# Nanobody substitutions against a carrot HMA domain-containing protein

The target is the HMA domain-containing protein from *Daucus carota* subsp. *sativus*, possibly one domain of it.

Target sequence: MLALYFNFVFTVLISSDSAQKIELKVNMKCQKCRTEVLKAVTKVPGVDHVSANVENEVVTIIGDVDPVLVTSKVRKAGKRAEIIGVGPARREN

Starting nanobody, numbered sequentially along the chain: QVQLQESGGGLVQAGDSLRLSCTTSGSSSSLKTMGWFRQAPGEEREFGASIYLSGFPNYADSVKGRFTISRDNAKNTVYLQMNSLKAEDTAVYYCAARRYSFLLREDDVDYWGQGTQVTVSS

Here is the predicted structure of the unmutated complex.
Amino acid sequence: MLALYFNFVFTVLISSDSAQKIELKVNMKCQKCRTEVLKAVTKVPGVDHVSANVENEVVTIIGDVDPVLVTSKVRKAGKRAEIIGVGPARREN
Amino acid sequence: QVQLQESGGGLVQAGDSLRLSCTTSGSSSSLKTMGWFRQAPGEEREFGASIYLSGFPNYADSVKGRFTISRDNAKNTVYLQMNSLKAEDTAVYYCAARRYSFLLREDDVDYWGQGTQVTVSS
Repeated sequence: MLALYFNFVFTVLISSDSAQKIELKVNMKCQKCRTEVLKAVTKVPGVDHVSANVENEVVTIIGDVDPVLVTSKVRKAGKRAEIIGVGPARREN
Repeated sequence: QVQLQESGGGLVQAGDSLRLSCTTSGSSSSLKTMGWFRQAPGEEREFGASIYLSGFPNYADSVKGRFTISRDNAKNTVYLQMNSLKAEDTAVYYCAARRYSFLLREDDVDYWGQGTQVTVSS
């Protein structure tokens, strides 16, 4: 059945977890600044998810990306950015 | 075809330091991530450290503060400086690499070295 075959292929591909969680401290004080940062990060190849919290000035990035590259992209958008955390997207036991 | 060759393993005493090297030969494309796994007798192979092409390092908790990974892209070589060695660090150390992705997980490694034995006596 086509649906079963399709699900098997998806299950095999999804079982490989190569994604990282990257946390950046970024100077963004308003929603316009937040939007500019999100636009810059989403252009980086390998970004799967990005969220930005203006209250604590933290950008969280999930993906198969180089932390140095994504930080550079935020800085090129005119923001101060520092890496404050990098690790696997899901903790392994 | 990429080949990885480890060197620098051996027998040392607890508290000593040792430096492993892993040199890449073959196809010219830069590898996005290189690193080290280790396998102690009777144990599964475990992640030790990795370094991205950019020089960004990652460490397993068990080696943080004692091991330092570095790379010299001009020499296609990755180094693992192992300080304050313990008997628990005794293992075969395997160089590993990924070409197209960054996170170095055992199941996703593209290229493996043959391994070099590190033995730490008390």

The structures and the outcomes below are all computed, not measured, so read every statement about binding as a prediction.

## 1. L103F

L103F is predicted to leave the nanobody's hold on the target looser than in the parent, which here is the starting design. L103 sits in CDR3, where its side chain packs against the target's S18 and Q20. With phenylalanine there, the model doesn't settle on a reliable placement, so there are no new contacts to read. The likely reason is size: an aromatic ring is bulkier than leucine and may not fit the same space. L103 stays, and the parent is unchanged.

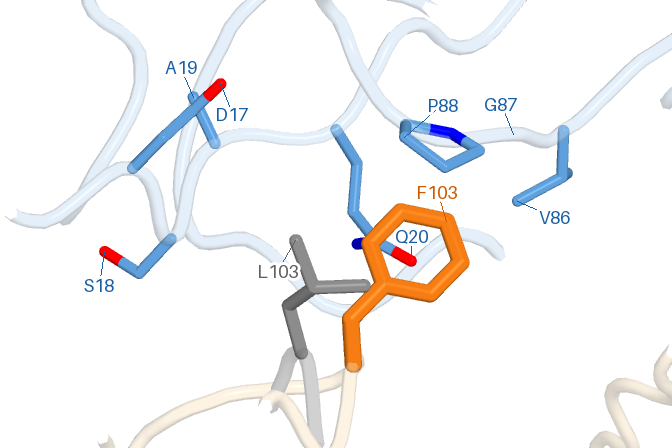
L103F laid onto the earlier design's pose, with the old side chain in gray, the new one in orange and target residues including S18, Q20, G87 and P88 in blue. Each close-up shows one of several predicted models, with close polar atoms joined by dashes; the discussion ignores those that don't recur across predictions.

## 2. Y100R

Now, when it comes to Y100R, predicted binding to the target gets much better. Position 100 is also in CDR3, facing the target's D64. In the parent, Y100 makes only marginal contact with that aspartate. R100 packs against it and forms a salt bridge with it. The inference is simple: D64 is negatively charged, and arginine brings the positive charge that tyrosine lacks. Y100R is carried forward, so the parent now has R100.

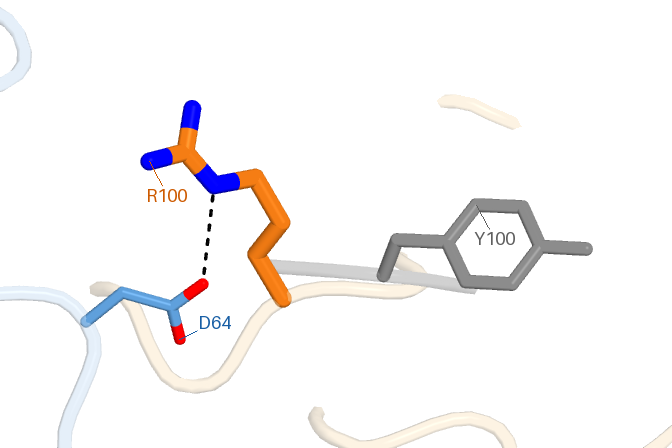
Y100R beside the target's D64.

## 3. L53S

The verdict on L53S is unchanged binding, as far as the model can tell. L53 is in CDR2 and only grazes the target's D66, and S53 does no more than that. There are small shifts in CDR3: S101 gains a backbone-to-backbone hydrogen bond with the target's V65 and packs on D66, while F102 picks up contact with S18. None of this moves the prediction noticeably. A side chain that does little at the interface probably has little to lose when it is replaced. The parent keeps L53.

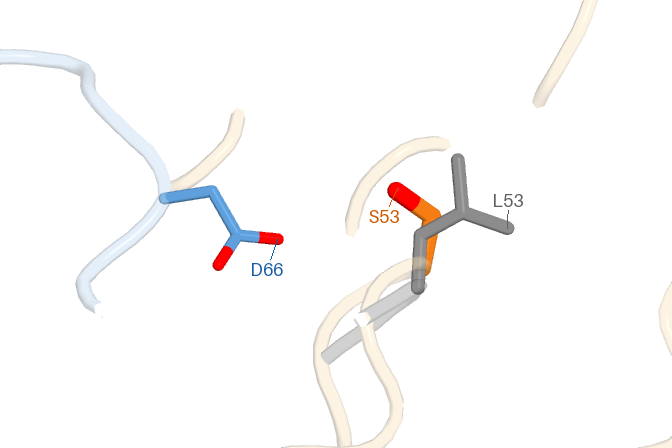
L53S near the target's D66.

## 4. S54R

Against the target, the S54R form is expected to perform far worse than the parent. S54, in CDR2, is small but busy. Its side chain and its backbone each hydrogen-bond to the target's D66, and it also packs on V68. Once arginine replaces it, the model offers no placement worth trusting. A positive charge near D66 might look attractive on paper, but arginine is much longer than serine, and its bulk is the likelier problem. S54 stays in the parent.

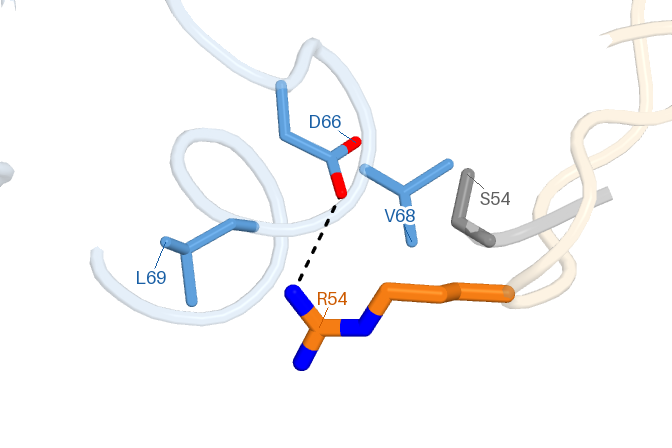
S54R with the target's D66, V68 and L69.

## 5. Y52L

Y52L is predicted to leave the hold on the target much looser than in the parent. Y52 is another CDR2 residue. It hydrogen-bonds to the target's Q20 and packs on both Q20 and P67. The pose for L52 is too uncertain to say which of these contacts might survive. What is certain is that leucine has neither the aromatic ring nor the hydroxyl, so it can't do both of tyrosine's jobs, and that probably explains the drop. The parent keeps Y52.

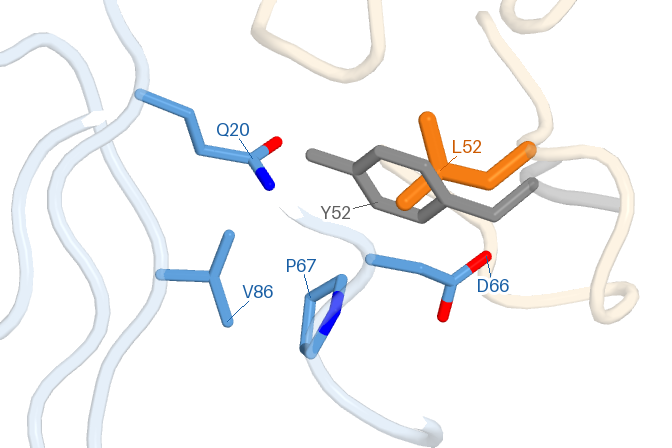
Y52L with the target's Q20, D66, P67 and V86.

## 6. N58I

Now, when it comes to N58I, predicted binding to the target gets better. N58 lies in CDR2 and makes only slight contact with the target's V86. I58 packs properly against that valine. Elsewhere, the binder's R105 gains contact with the target's S18. The likely reason is a match in polarity: isoleucine is hydrophobic, as V86 is, while asparagine is polar. N58I is carried forward, so the parent now has both R100 and I58.

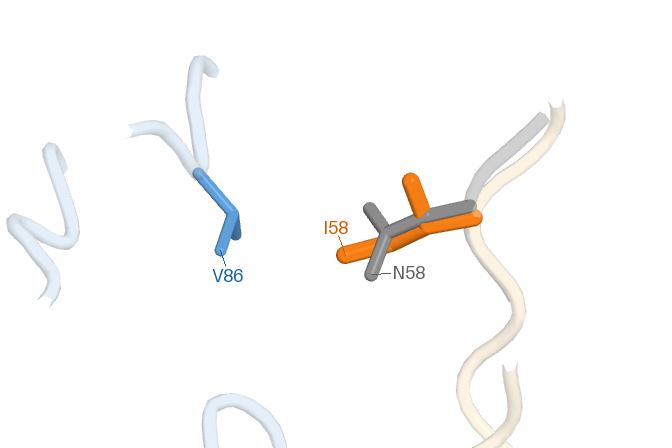
N58I beside the target's V86.

## 7. L103E

The verdict on L103E is strongly reduced binding, again as a prediction. In the current parent, L103 packs on the target's G87 and P88, and its backbone hydrogen-bonds to Q20. E103 keeps the backbone bond and the contact with G87 but loses P88. The binder's Y52 also stops packing on D66, and R105 trades its contact with S18 for a salt bridge with E92. That new salt bridge evidently doesn't make up for the rest. A charged side chain is probably a poor substitute for a hydrophobic one beside P88. L103 stays in the parent.

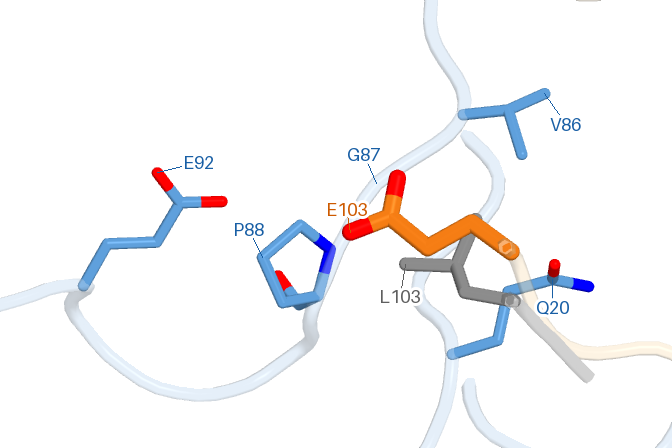
L103E with the target's Q20, V86, G87, P88 and E92.

## 8. D108T

Against the target, the D108T form is predicted to perform on a par with the parent. That is a little surprising from the contacts alone. D108, near the end of CDR3, hydrogen-bonds to the target's S18, while T108 has no lasting contact with the target at all. The binder's R105 also loses its packing on S18. The contacts don't explain why these losses cost so little, though S18 may simply matter less than other parts of the site. The parent keeps D108.

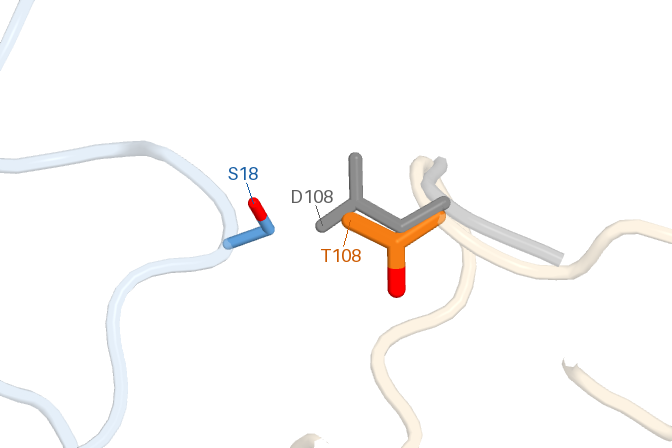
D108T near the target's S18.

## 9. F102I

F102I is predicted to leave the binder's hold on the target far looser than in the parent. F102 is in CDR3 and packs across the target's Q20, G63 and D64. For I102 the model finds no dependable arrangement. Isoleucine gives up the aromatic ring and offers no polar group in exchange, which may be why it suits this partly polar patch so badly. F102 stays in the parent.

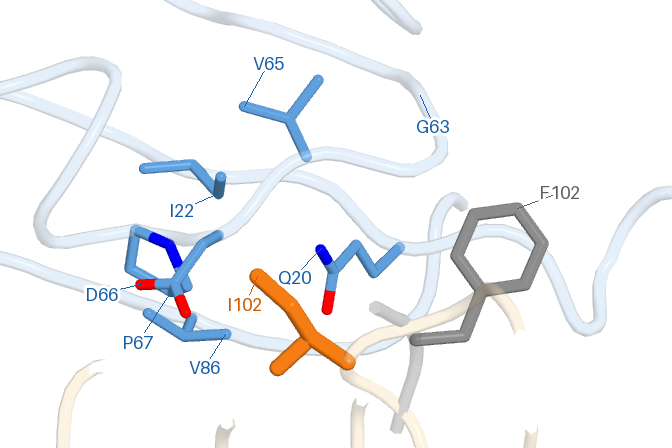
F102I laid onto the earlier design's pose, with target residues including Q20, G63, V65 and D66.

## 10. R100Y

Now, when it comes to R100Y, predicted binding gets worse. This substitution undoes the one from trial 2, but with I58 now present. The salt bridge to the target's D64 goes, and Y100 is left with only a glancing contact. S101 and F102 pick up new hydrogen bonds to D64, and F102 packs on V65. Against that, the backbone bonds from S54 to D66 and from S101 to Q20 are lost, as is Y52's packing on D66. The simplest inference is that the missing positive charge matters here too. The parent keeps R100.

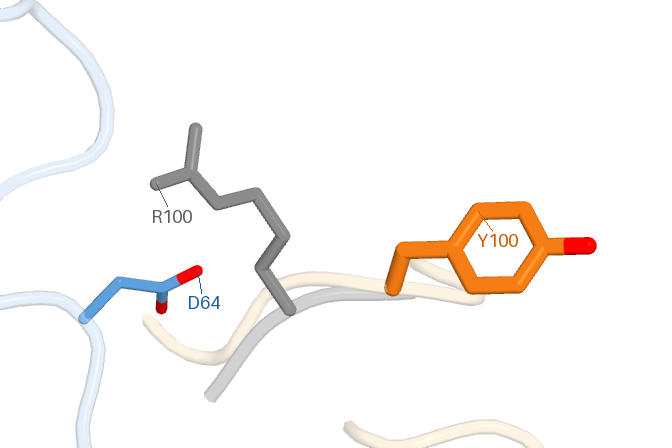
R100Y beside the target's D64.

## 11. S101N

The verdict on S101N is much reduced binding, according to the model. S101 sits in the middle of CDR3. Its backbone hydrogen-bonds to the target's Q20 and D64, and it packs on V65. N101 does find a partner, hydrogen-bonding to D66 and packing on it, but all the original contacts disappear. Asparagine is larger than serine, and the extra size may push this stretch of the loop out of place. S101 stays in the parent.

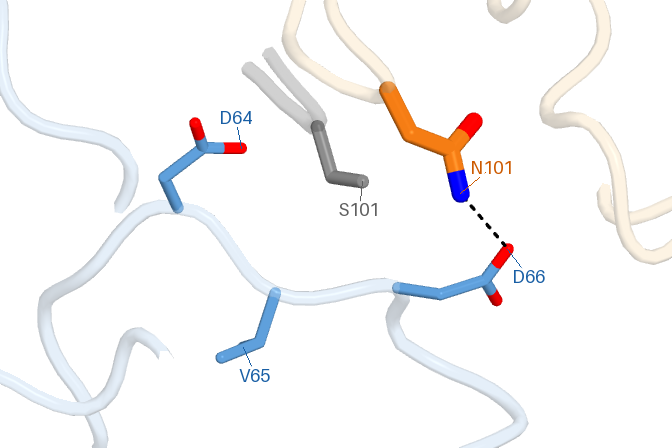
S101N with the target's D64, V65 and D66.

## 12. S54G

Against the target, the S54G form is expected to perform far worse than the parent. Trial 4 made this CDR2 position much larger, and this one makes it smaller. Glycine has no side chain, so it can't reproduce the side-chain hydrogen bond to the target's D66 or serine's packing on V68. The model has no firm pose for G54, so the fate of the backbone bond is unclear. Losing the hydroxyl is the probable cause. The parent keeps S54.

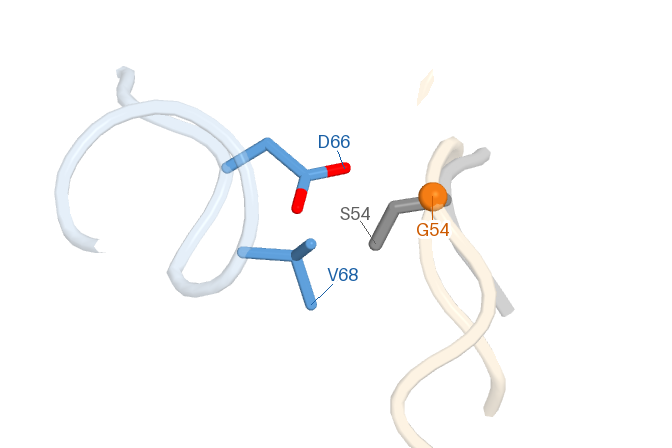
S54G laid onto the earlier design's pose, with the target's D66 and V68.

## 13. S101K

S101K is predicted to leave the hold on the target far looser than in the parent. The starting contacts are those of trial 11: backbone hydrogen bonds to the target's Q20 and D64, and packing on V65. K101 has no reliable modelled position. Lysine's positive charge could in principle suit the nearby D64 and D66, yet the prediction is still poor. As with asparagine, the larger side chain is the likely trouble. S101 stays in the parent.

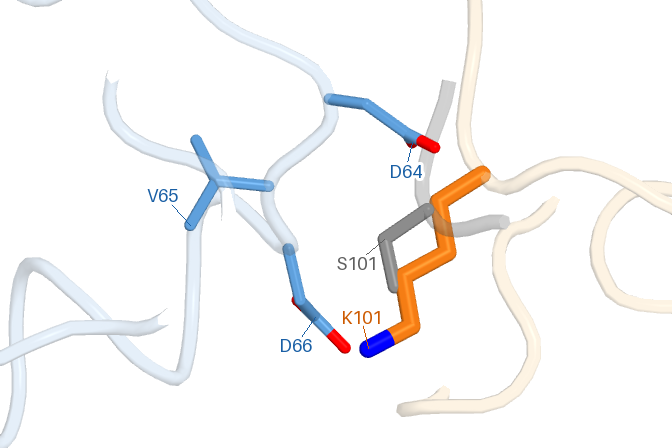
S101K with the target's D64, V65 and D66.

## 14. R100Q

Now, when it comes to R100Q, predicted binding to the target gets worse. Glutamine is polar but uncharged, so this is a useful companion to trial 10. Q100 hardly meets the target's D64, and the salt bridge is gone. Y52 also stops packing on Q20, and the backbone hydrogen bonds from S54 to D66 and from S101 to Q20 are lost. Polarity alone doesn't seem to be enough opposite D64, and the positive charge looks like the part that counts. The parent keeps R100.

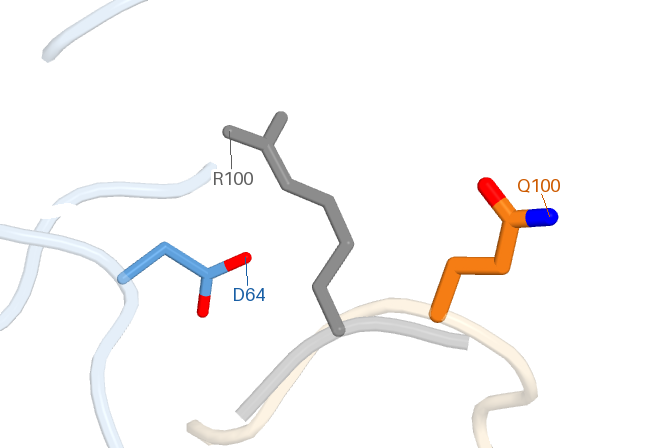
R100Q beside the target's D64.

## 15. Y52E

The verdict on Y52E is strongly reduced binding, once more a prediction. In the current parent, Y52 hydrogen-bonds to the target's Q20 and packs on Q20, D66 and P67. E52 can't be placed with any confidence. Glutamate is polar, but it lacks the aromatic ring and brings a negative charge close to the acidic D66, which probably makes it a bad fit. Y52 stays in the parent.

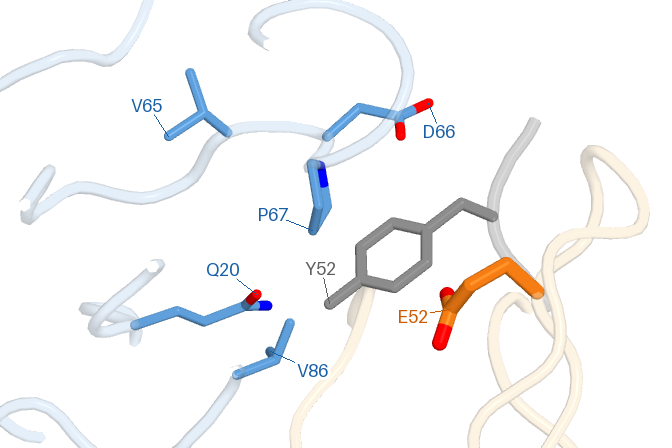
Y52E with the target's Q20, V65, D66, P67 and V86.

## 16. F102N

Against the target, the F102N form is predicted to perform better than the parent. F102 packs on the target's Q20, G63 and D64. N102 keeps the contact with Q20 and swaps the rest for a hydrogen bond to D64. The backbone hydrogen bond from S101 to D64 is lost along the way. Asparagine's polar side chain can bond with D64, which neither phenylalanine's nor isoleucine's can, and that may be what tips the balance. F102N is carried forward alongside Y100R and N58I.

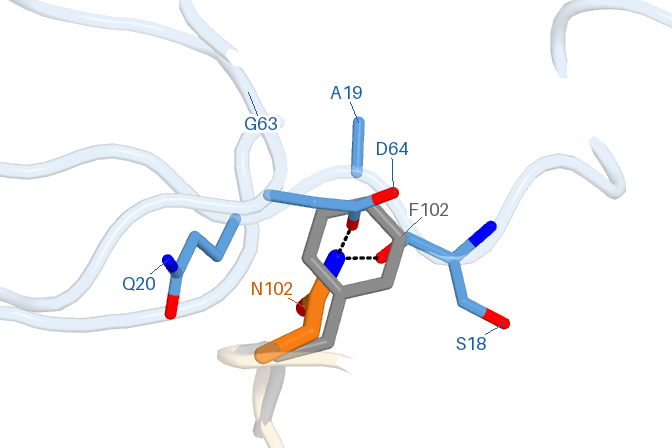
F102N with the target's S18, A19, Q20, G63 and D64.

## The best design

The best design overall combines Y100R, N58I and F102N, and it is predicted to bind far better than the starting nanobody.

Final sequence: QVQLQESGGGLVQAGDSLRLSCTTSGSSSSLKTMGWFRQAPGEEREFGASIYLSGFPIYADSVKGRFTISRDNAKNTVYLQMNSLKAEDTAVYYCAARRRSNLLREDDVDYWGQGTQVTVSS

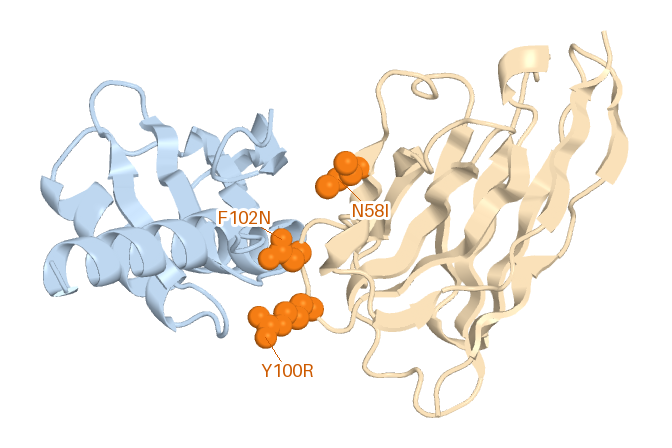
The whole final complex, with the target in pale blue, the binder in pale orange and the side chains that differ from the start as orange spheres.

## What this target wants from a binder

The predictions favor a positive charge opposite the target's D64. Arginine at binder position 100 does better than either tyrosine or glutamine. Next to it, position 102 seems to want a polar side chain that can hydrogen-bond to D64. Asparagine is preferred there, phenylalanine is tolerated and isoleucine does badly.

Positions 54 and 101 are best left as serine. At 54, both a much larger residue and glycine are predicted to fail, which points to a small side chain with a hydroxyl beside D66. At 101, asparagine and lysine both do badly, so avoid bulk there, even when it brings a charge that looks helpful.

Position 52 wants tyrosine, with its ring and hydroxyl together, against Q20, D66 and P67. Neither leucine nor glutamate replaces it. Around V86 and P88 the surface favors hydrophobic side chains: isoleucine at 58, and leucine at 103, where phenylalanine is worse and glutamate much worse.

Positions 53 and 108 look more forgiving, though each rests on a single substitution. F56, which packs on P67, V68, I83 and V86, and R105, which pairs with E92, also belong to the final modelled interface. Neither was varied, so how much they matter remains open.